The surface that this nanobody covered on its target, an SCP domain-containing protein from Rhodocytophaga, was made mostly of helices and loops, with greasy patches lying among polar and charged side chains. All structures and outcomes here were computed, so they are predictions and not measurements.

Target sequence: MKAVAIFFIAVLFASFNLRNTDNFSDSLYNQYTYETFANLPAANQEIDLNNIDYELLNASIFYASNKQRALHKKKTFTFYPLLRDAAVTQSTQMVKYDFFDHQNPANAKLKTLKDRLESAGSAGKYTAAGENISEYFLMDYQAREPFRIERVNNRQVYLHSKTGKPIKPHTYRSFGEAIVADWMTSPGHRANILDDKFTHLGCGSLLSTKPNQFPKVKATQVFGRLKEAR

Starting nanobody: QVQLVESGGGLVQPGGSLRLSCAASGFDIFFYSMYWVRQAPGKGPEWLSHMSFASNNAKYTDSVKGRFTISRDNAKNTLYLQMNSLKPDDTAVYYCVARKYYLNAKPYWGQGTQVTVSS

This is the structural model for those sequences.
Amino acid sequence: MKAVAIFFIAVLFASFNLRNTDNFSDSLYNQYTYETFANLPAANQEIDLNNIDYELLNASIFYASNKQRALHKKKTFTFYPLLRDAAVTQSTQMVKYDFFDHQNPANAKLKTLKDRLESAGSAGKYTAAGENISEYFLMDYQAREPFRIERVNNRQVYLHSKTGKPIKPHTYRSFGEAIVADWMTSPGHRANILDDKFTHLGCGSLLSTKPNQFPKVKATQVFGRLKEAR
Amino acid sequence: QVQLVESGGGLVQPGGSLRLSCAASGFDIFFYSMYWVRQAPGKGPEWLSHMSFASNNAKYTDSVKGRFTISRDNAKNTLYLQMNSLKPDDTAVYYCVARKYYLNAKPYWGQGTQVTVSS
């Protein structure tokens, strides 16, 4: 195919919007508080391990973070897409290359938070940045409860050892609340969530599964203080 | 150099099947949402199917639901579209499209492969 034909096809499709099938879009971040988000029917659905809505999951972490800010009498974060993009980059890199660290050992262009922010296009747009990461249970499971894993129809099923009943997944809301509450128990993570210098937040997440283990989400918060617009 | 190359198109009778492939190079499709889009003669482009990067969550437009199946093989860096029960109305150029997770990323488009369904 000639380069002119390829360019013409690309120009014809430049205004074509890919259908967005996710439940939560960037513009909706400004339309909710943590309370109104928590009442959304979609936020209160159990997470389907085989069909996770990551836009909604990332939003649940964002609003749960703002719940903690409000409870501690801090101004809530404003959503910023480039911080979310850096957060999603970290979570997906950690899952793909099986590491858990603020520094990426697998890709030098994404090594540091600064590198990821630059890759997302936020270079020169912030005066401060911070990052929290976590591995957290997707299942609504209390630590130290005995459980067992069975295979059913080529899927792992997680059961309470005592009752044999299925361990339920979190809802999007309850996952966000649980993982942020867990961050609040760690002084360093808590300090970032409550830091007055940060004005903006973006969150990312990706499920990590391994044989004979509970499914865990590798989640990332990226905090920023944006420069004033010129 | 980023490239998407579709293959597997051709002429098929109504009721037949085809499997389209989209080979990606210059980037890892693991980090991308992948789409199939078609453009029939004299019509605008039509979104058909979408597969989210992380969940393998497959979505379909109503006109192909139950007949078409999107899939990917990350190890081969390749996207597929299995098309069954083909109809003359499915005649179009089929494009593979890749976009990073976030909505504002500029998508990459393949050159397309022709599918013709006629008796």
């Amino acid at each position: 195919m000639k380069a002119v034909a390829i360019f013409f096809i690309a120009v014809l499709f430049a205004s074509f919007n890919l259908r967005n099938t996710d439940n939560f879009s960037d513009s909706l971040y400004n339309q909710y508080t943590y309370e109104t988000f928590a009442n959304l029917p979609a936020a209160n659905q159990e997470i389907d391990l085989n069909n996770i809505d990551y836009e909604l999951l990332n939003a649940s972490i964002f609003y749960a973070s703002n719940k903690q800010r409000a409870l501690h009498k801090k101004k809530t974060f404003t959503f910023y897409p480039l911080l979310r993009d850096a957060a999603v980059t970290q979570s997906t890199q950690m899952v793909k290359y099986d590491f858990f660290d603020h520094q990426n050992p697998a890709n030098a262009k994404l090594k540091t938070l600064k590198d990821r922010l630059e890759s997302a296009g936020s270079a020169g747009k912030y005066t401060a940045a911070g990052e929290n990461i976590s591995e957290y249970f997707l299942m609504d499971y209390q630590a130290r409860e005995p459980f067992r894993i069975e295979r059913v129809n080529n899927r792992q099923v997680y059961l309470h050892s005592k009752t044999g009943k299925p361990i339920k997944p979190h809802t999007y809301r309850s996952f966000g609340e649980a993982i942020v509450a867990d961050w609040m128990t760690s002084p360093g993570h808590r300090a970032n969530i409550l830091d007055d210098k940060f004005t903006h937040l973006g969150c990312g997440s990706l499920l990590s599964t391994k044989p004979n283990q509970f499914p865990k989400v590798k989640a990332t918060q990226v905090f920023g203080r944006l420069k004033e617009a010129r | 150099q980023v490239q998407l190359v579709e293959s597997g198109g051709g002429l098929v009778q109504p009721g037949g099947s085809l499997r389209l492939s989209c080979a990606a190079s210059g980037f890892d499709i693991f980090f991308y949402s992948m789409y199939w889009v078609r453009q029939a003669p004299g019509k605008g482009p039509e979104w058909l199917s979408h597969m989210s990067f992380a969940s393998n969550n497959a979505k379909y437009t109503d006109s192909v639901k139950g007949r078409f199946t999107i899939s990917r093989d990350n190890a081969k860096n390749t996207l597929y579209l299995q098309m069954n029960s083909l109809k003359p109305d499915d005649t179009a150029v089929y494009y593979c499209v890749a976009r990073k997770y976030y909505l504002n990323a500029k998508p990459y488009w393949g050159q397309g492969t022709q599918v013709t369904v006629s008796s």

Residues are numbered sequentially along each chain. At the start, the binder's framework lay against target F13 and F16, while CDR1 met a helix bearing target T92, Q93 and K96. CDR2 reached target N51 and L206, and CDR3 lay by target R84, D85 and V88. Each candidate was compared with the parent sequence, the best design up to that point.

## Candidate 1: position 103

Changing L to S at position 103, in CDR3, left predicted binding about the same. The leucine had only grazed target S25 and E55, and the serine only grazed target D85, so there was probably little to lose. The parent sequence was kept.

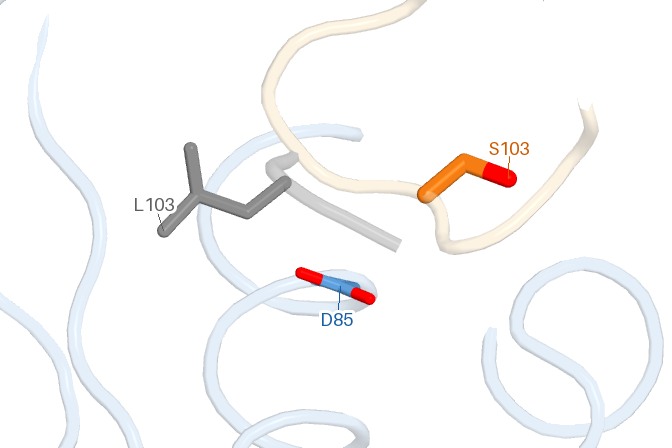
L to S at position 103 beside target D85, with the old binder laid onto the new pose and the old side chain gray, the new one orange and the target blue. In every panel, a dashed line is a polar contact in that particular model; only those that persist from model to model count as bonds in the text.

## Candidate 2: positions 30, 35 and 54

F to V at position 30, Y to F at position 35 and A to D at position 54 together ranked far worse. In CDR1, F30 had rested on target K96 and L206, and Y35 on target L18; in CDR2, A54 had also met target L206. The model could not place this candidate reliably, and no single change could be blamed.

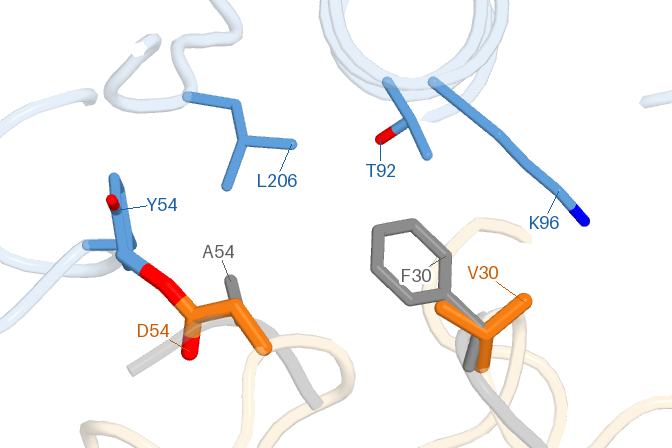
F to V at position 30 and A to D at position 54, with target Y54, T92, K96 and L206.

## Candidate 3: position 58

With A to T at position 58, in CDR2, the modelled interaction got much stronger. Neither residue touched the target consistently, but the neighbouring binder N57 gained a hydrogen bond to the backbone of target I52. Threonine's branched side chain favors an extended backbone and may have steadied this stretch. This became the parent sequence.

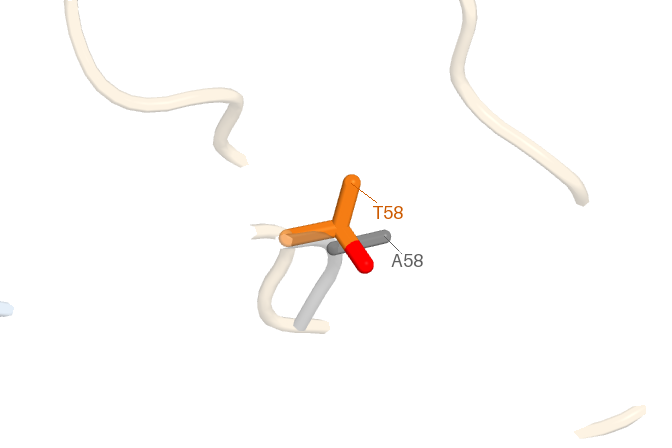
A to T at position 58, with no target residue near enough to draw.

## Candidate 4: position 101

The change of Y to P at position 101, in CDR3, came out far behind in the prediction. In the new parent sequence, the tyrosine lay against target D85 and V88 and hydrogen-bonded to target T89. Proline merely brushed target R84 and D85. It lacks both the aromatic ring and the hydroxyl, and may also have bent the loop.

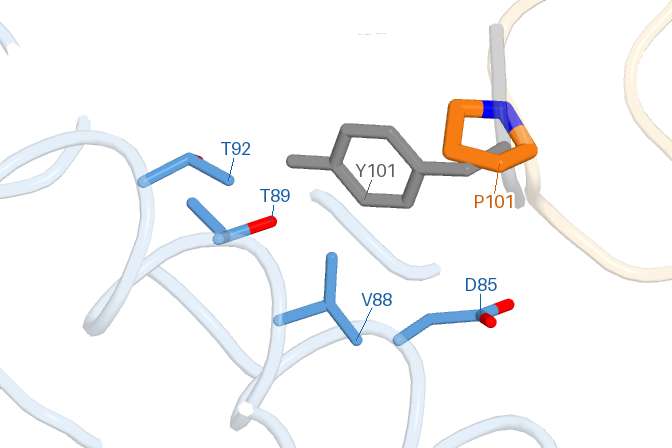
Y to P at position 101, with target D85, V88, T89 and T92.

## Candidate 5: position 99

R to G at position 99, in CDR3, was predicted to impair binding severely. The arginine had lain against target R19 despite their shared positive charge, whereas glycine made no lasting contact. The long side chain's packing, or its support of the loop, apparently outweighed any repulsion.

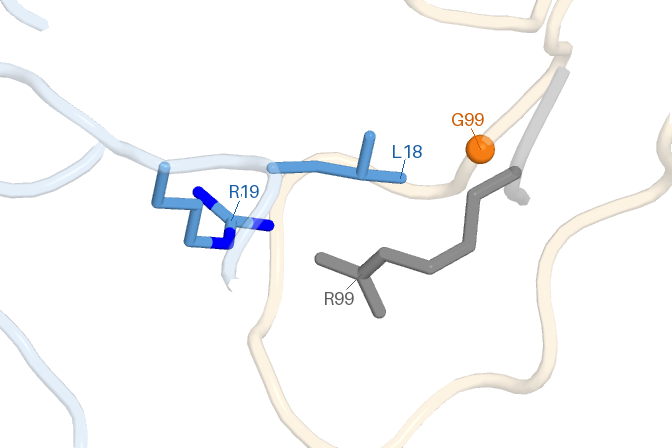
R to G at position 99, with target L18 and R19.

## Candidate 6: positions 30, 35 and 54

A candidate combining F to Y at position 30, Y to F at position 35 and A to P at position 54 was expected to be a much weaker binder. The new residues kept their predecessors' partners, and the proline also reached target Y54. However, binder D28 lost its salt bridge to target K96, and binder N57 let go of target N51 and I52. Those losses may explain the result, but could not be traced to one change.

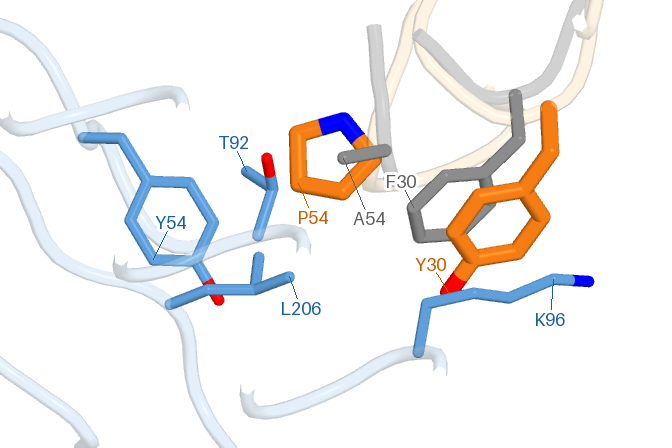
F to Y at position 30 and A to P at position 54, with target Y54, T92, K96 and L206.

## Candidate 7: position 103

L to N at position 103 ranked worse. By now the leucine sat against target P81 and L82, with its backbone hydrogen-bonded to target R19 and D85. Asparagine kept only the bond to D85. A polar amide may suit that greasy patch poorly, and a new salt bridge from binder R99 to target D22 did not compensate.

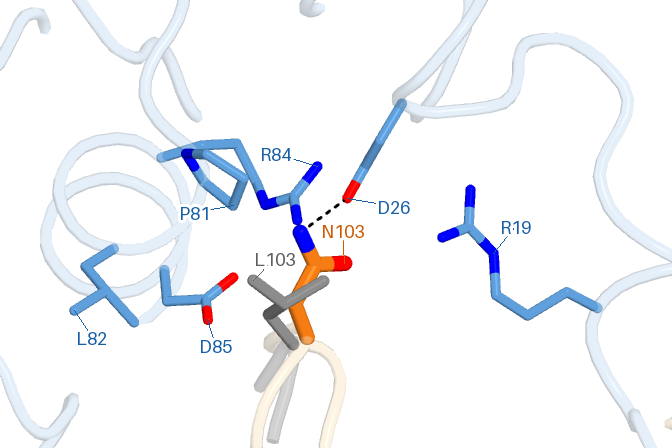
L to N at position 103, with target R19, D26, P81, L82, R84 and D85.

## Candidate 8: position 105

The modelled interaction got weaker with A to W at position 105, in CDR3. Alanine had just reached target R19, while tryptophan found no stable partner. Elsewhere, binder Y101 gained contact with target E55 and binder F31 lost it with target Y97, so the bulky ring may have shifted the fit.

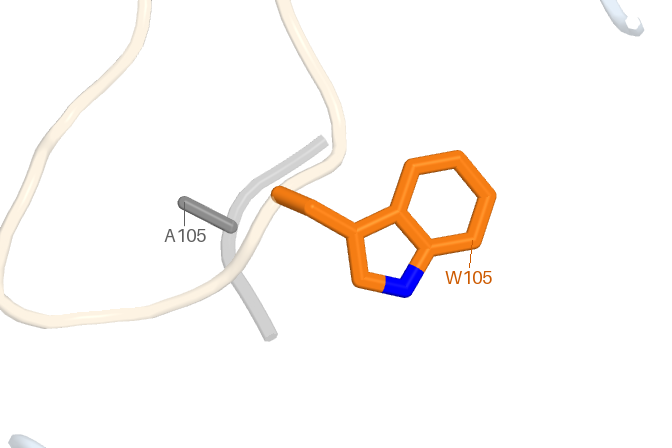
A to W at position 105, with the old binder laid onto the new pose and no target residue near enough to draw.

## Candidate 9: position 54

On its own, A to N at position 54 ranked far worse. Alanine's methyl group had nestled against target L206, but with asparagine no dependable binding arrangement emerged. Either the added size or the polarity could have been responsible.

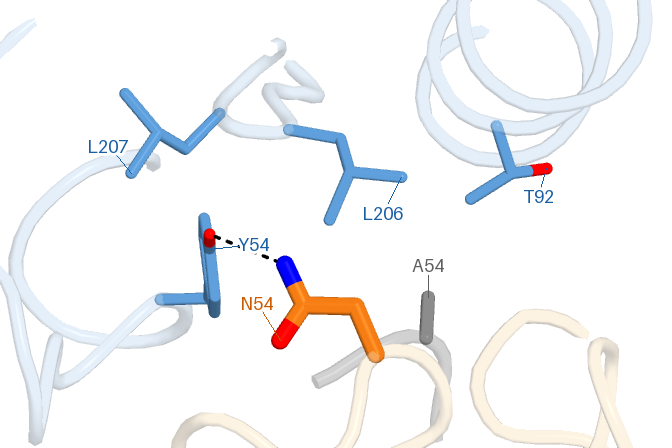
A to N at position 54, with target Y54, T92, L206 and L207.

## Candidate 10: position 54

A to L at position 54 came out far behind in the prediction, again without a trustworthy placement. Leucine should be chemically at home beside target L206, so this result and the last pointed to a shortage of room.

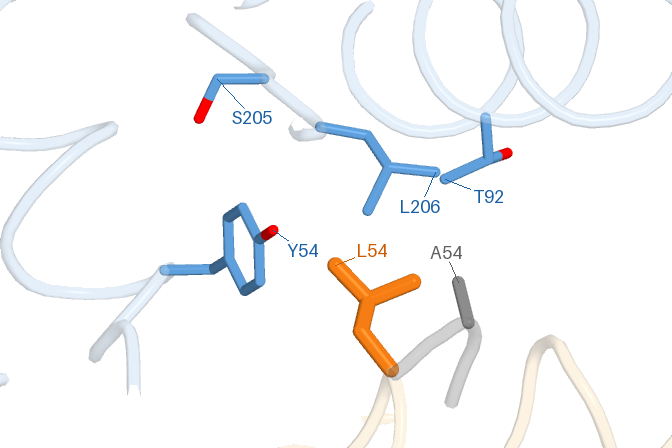
A to L at position 54, with target Y54, T92, S205 and L206.

## Candidate 11: position 52

S to Q at position 52, in CDR2, was predicted to improve binding. Serine had made no regular contact, while the longer glutamine lightly touched target N23 and Y54. Its reach toward this polar surface may have helped, though such faint contacts were thin evidence. The change was carried forward.

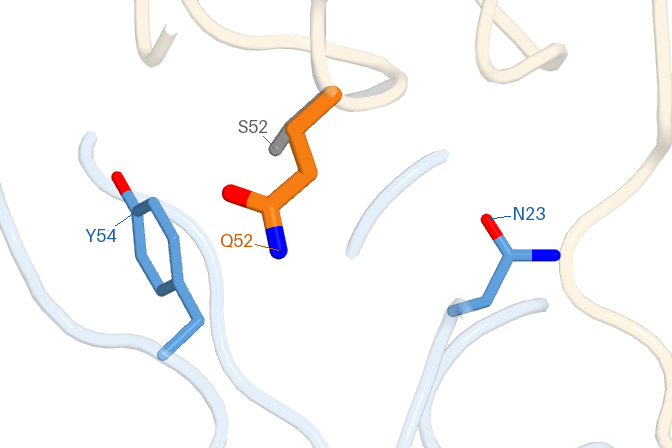
S to Q at position 52, with target N23 and Y54.

## Candidate 12: position 55

After S to G at position 55, in CDR2, the design was expected to be a weaker binder. Serine's light touch on target Y54 disappeared, as did the hydrogen bond from binder N57 to the backbone of target I52. Glycine may have loosened the loop, even though binder Q52 gained a bond to the backbone of target Y54.

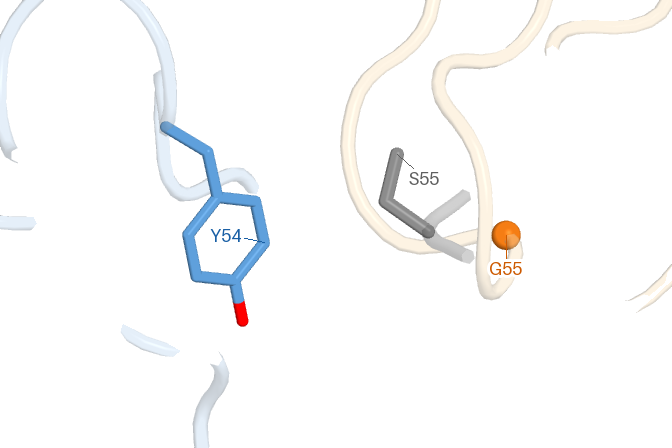
S to G at position 55, with target Y54.

## Candidate 13: position 103

Tried on the current parent sequence, L to S at position 103 again ranked about level and was not adopted. Serine gave up leucine's contacts with target P81, L82 and D85, while binder A54 and Y101 picked up target T92. That rearrangement may have offset the loss, so missing leucine packing could not by itself explain the asparagine result.

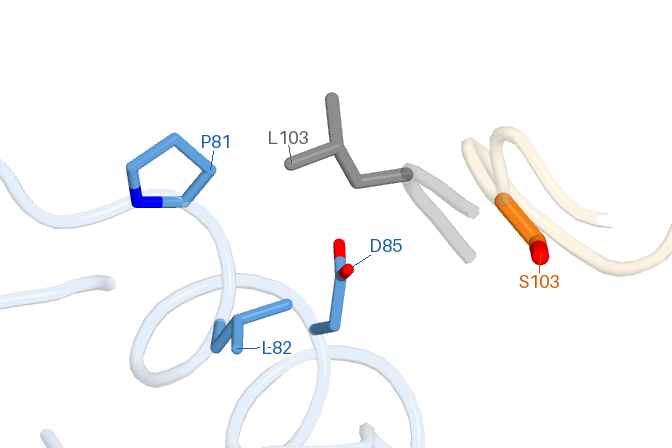
L to S at position 103, with target P81, L82 and D85.

## Candidate 14: positions 53, 54 and 57

F to Y at position 53, A to G at position 54 and N to S at position 57, all in CDR2, together came out ahead in the prediction. Tyrosine stayed on target V88 and T92 but left F24, and glycine only skimmed target L206. Serine kept the hydrogen bond to the backbone of target I52 and added packing against target N51.

Binder Q52 also settled onto target Y54 and bonded to its backbone, while binder F30 reached target L206. Smaller side chains may have let the loop sit closer, though no change could be credited alone. All three entered the parent sequence.

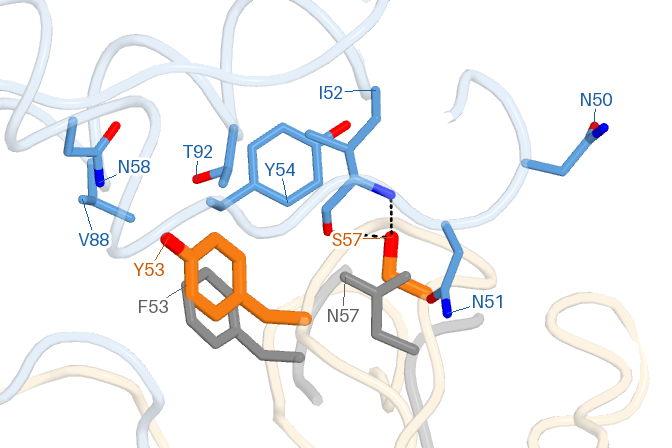
F to Y at position 53 and N to S at position 57, with target N50, N51, I52, Y54, N58, V88 and T92.

## Candidate 15: position 57

With S to V at position 57, the modelled interaction got far weaker. Valine rested against target N51 and I52 but lost the hydrogen bond to the I52 backbone. Asparagine and serine had both made that bond, suggesting that this site needed a polar side chain.

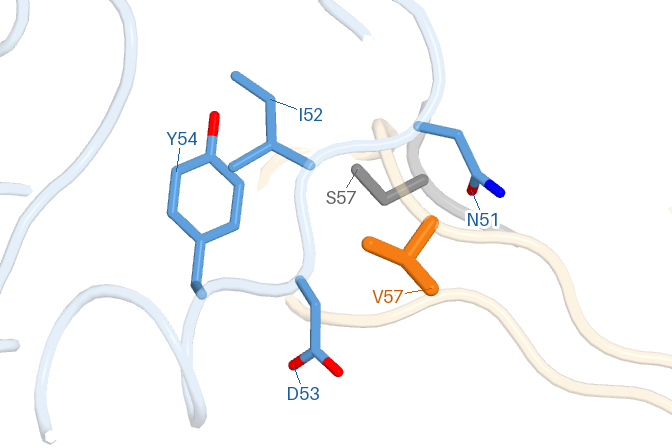
S to V at position 57, with target N51, I52, D53 and Y54.

## Candidate 16: positions 55, 101 and 103

Combining S to G at position 55, Y to P at position 101 and L to S at position 103 ranked far worse. The glycine and proline held no contacts, and the serine just brushed target R19. CDR3 thereby lost much of its hold on target P81 to T89, and binder Y102 left target D85 and S119. The earlier single changes made proline the likeliest main cause.

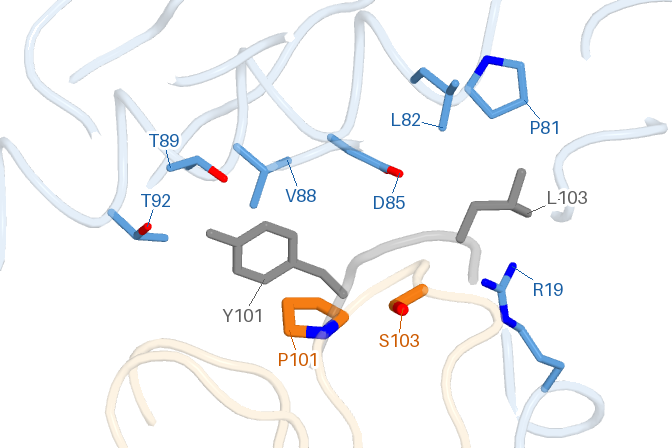
Y to P at position 101 and L to S at position 103, with target R19, P81, L82, D85, V88, T89 and T92.

## What the predictions favor

The best design was candidate 14, which carried Q52, Y53, G54, S57 and T58. It ranked far better than the start, and its interface was predicted with confidence.

Final nanobody: QVQLVESGGGLVQPGGSLRLSCAASGFDIFFYSMYWVRQAPGKGPEWLSHMQYGSNSTKYTDSVKGRFTISRDNAKNTLYLQMNSLKPDDTAVYYCVARKYYLNAKPYWGQGTQVTVSS

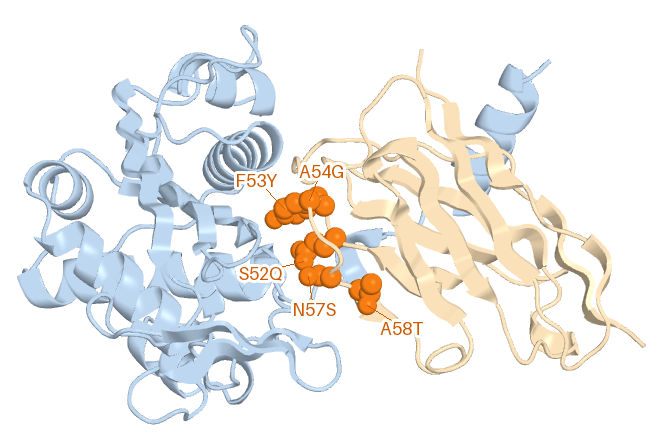
The whole final complex, with the target pale blue, the binder pale orange and side chains that differ from the start shown as orange spheres.

In CDR2, the predictions favored threonine at position 58, glutamine at 52 reaching target Y54 and E55, and a polar residue at 57 bonding to the backbone of target I52. Position 53 held an aromatic ring against target V88 and T92, and position 54 did best with alanine or glycine beside target L206.

In CDR3, they favored keeping Y101 against target D85, V88 and T89, and R99 alongside target R19 and D22. Position 103 accepted leucine or serine. Binder D28, F30 and F31 held the target around K96, and the framework covered target F13 and F16, although none of these contacts was tested in isolation.

The predictions argued most strongly against larger residues at binder position 54, valine at 57, glycine at 99 and proline at 101. They also disfavored glycine at 55, asparagine at 103 and tryptophan at 105.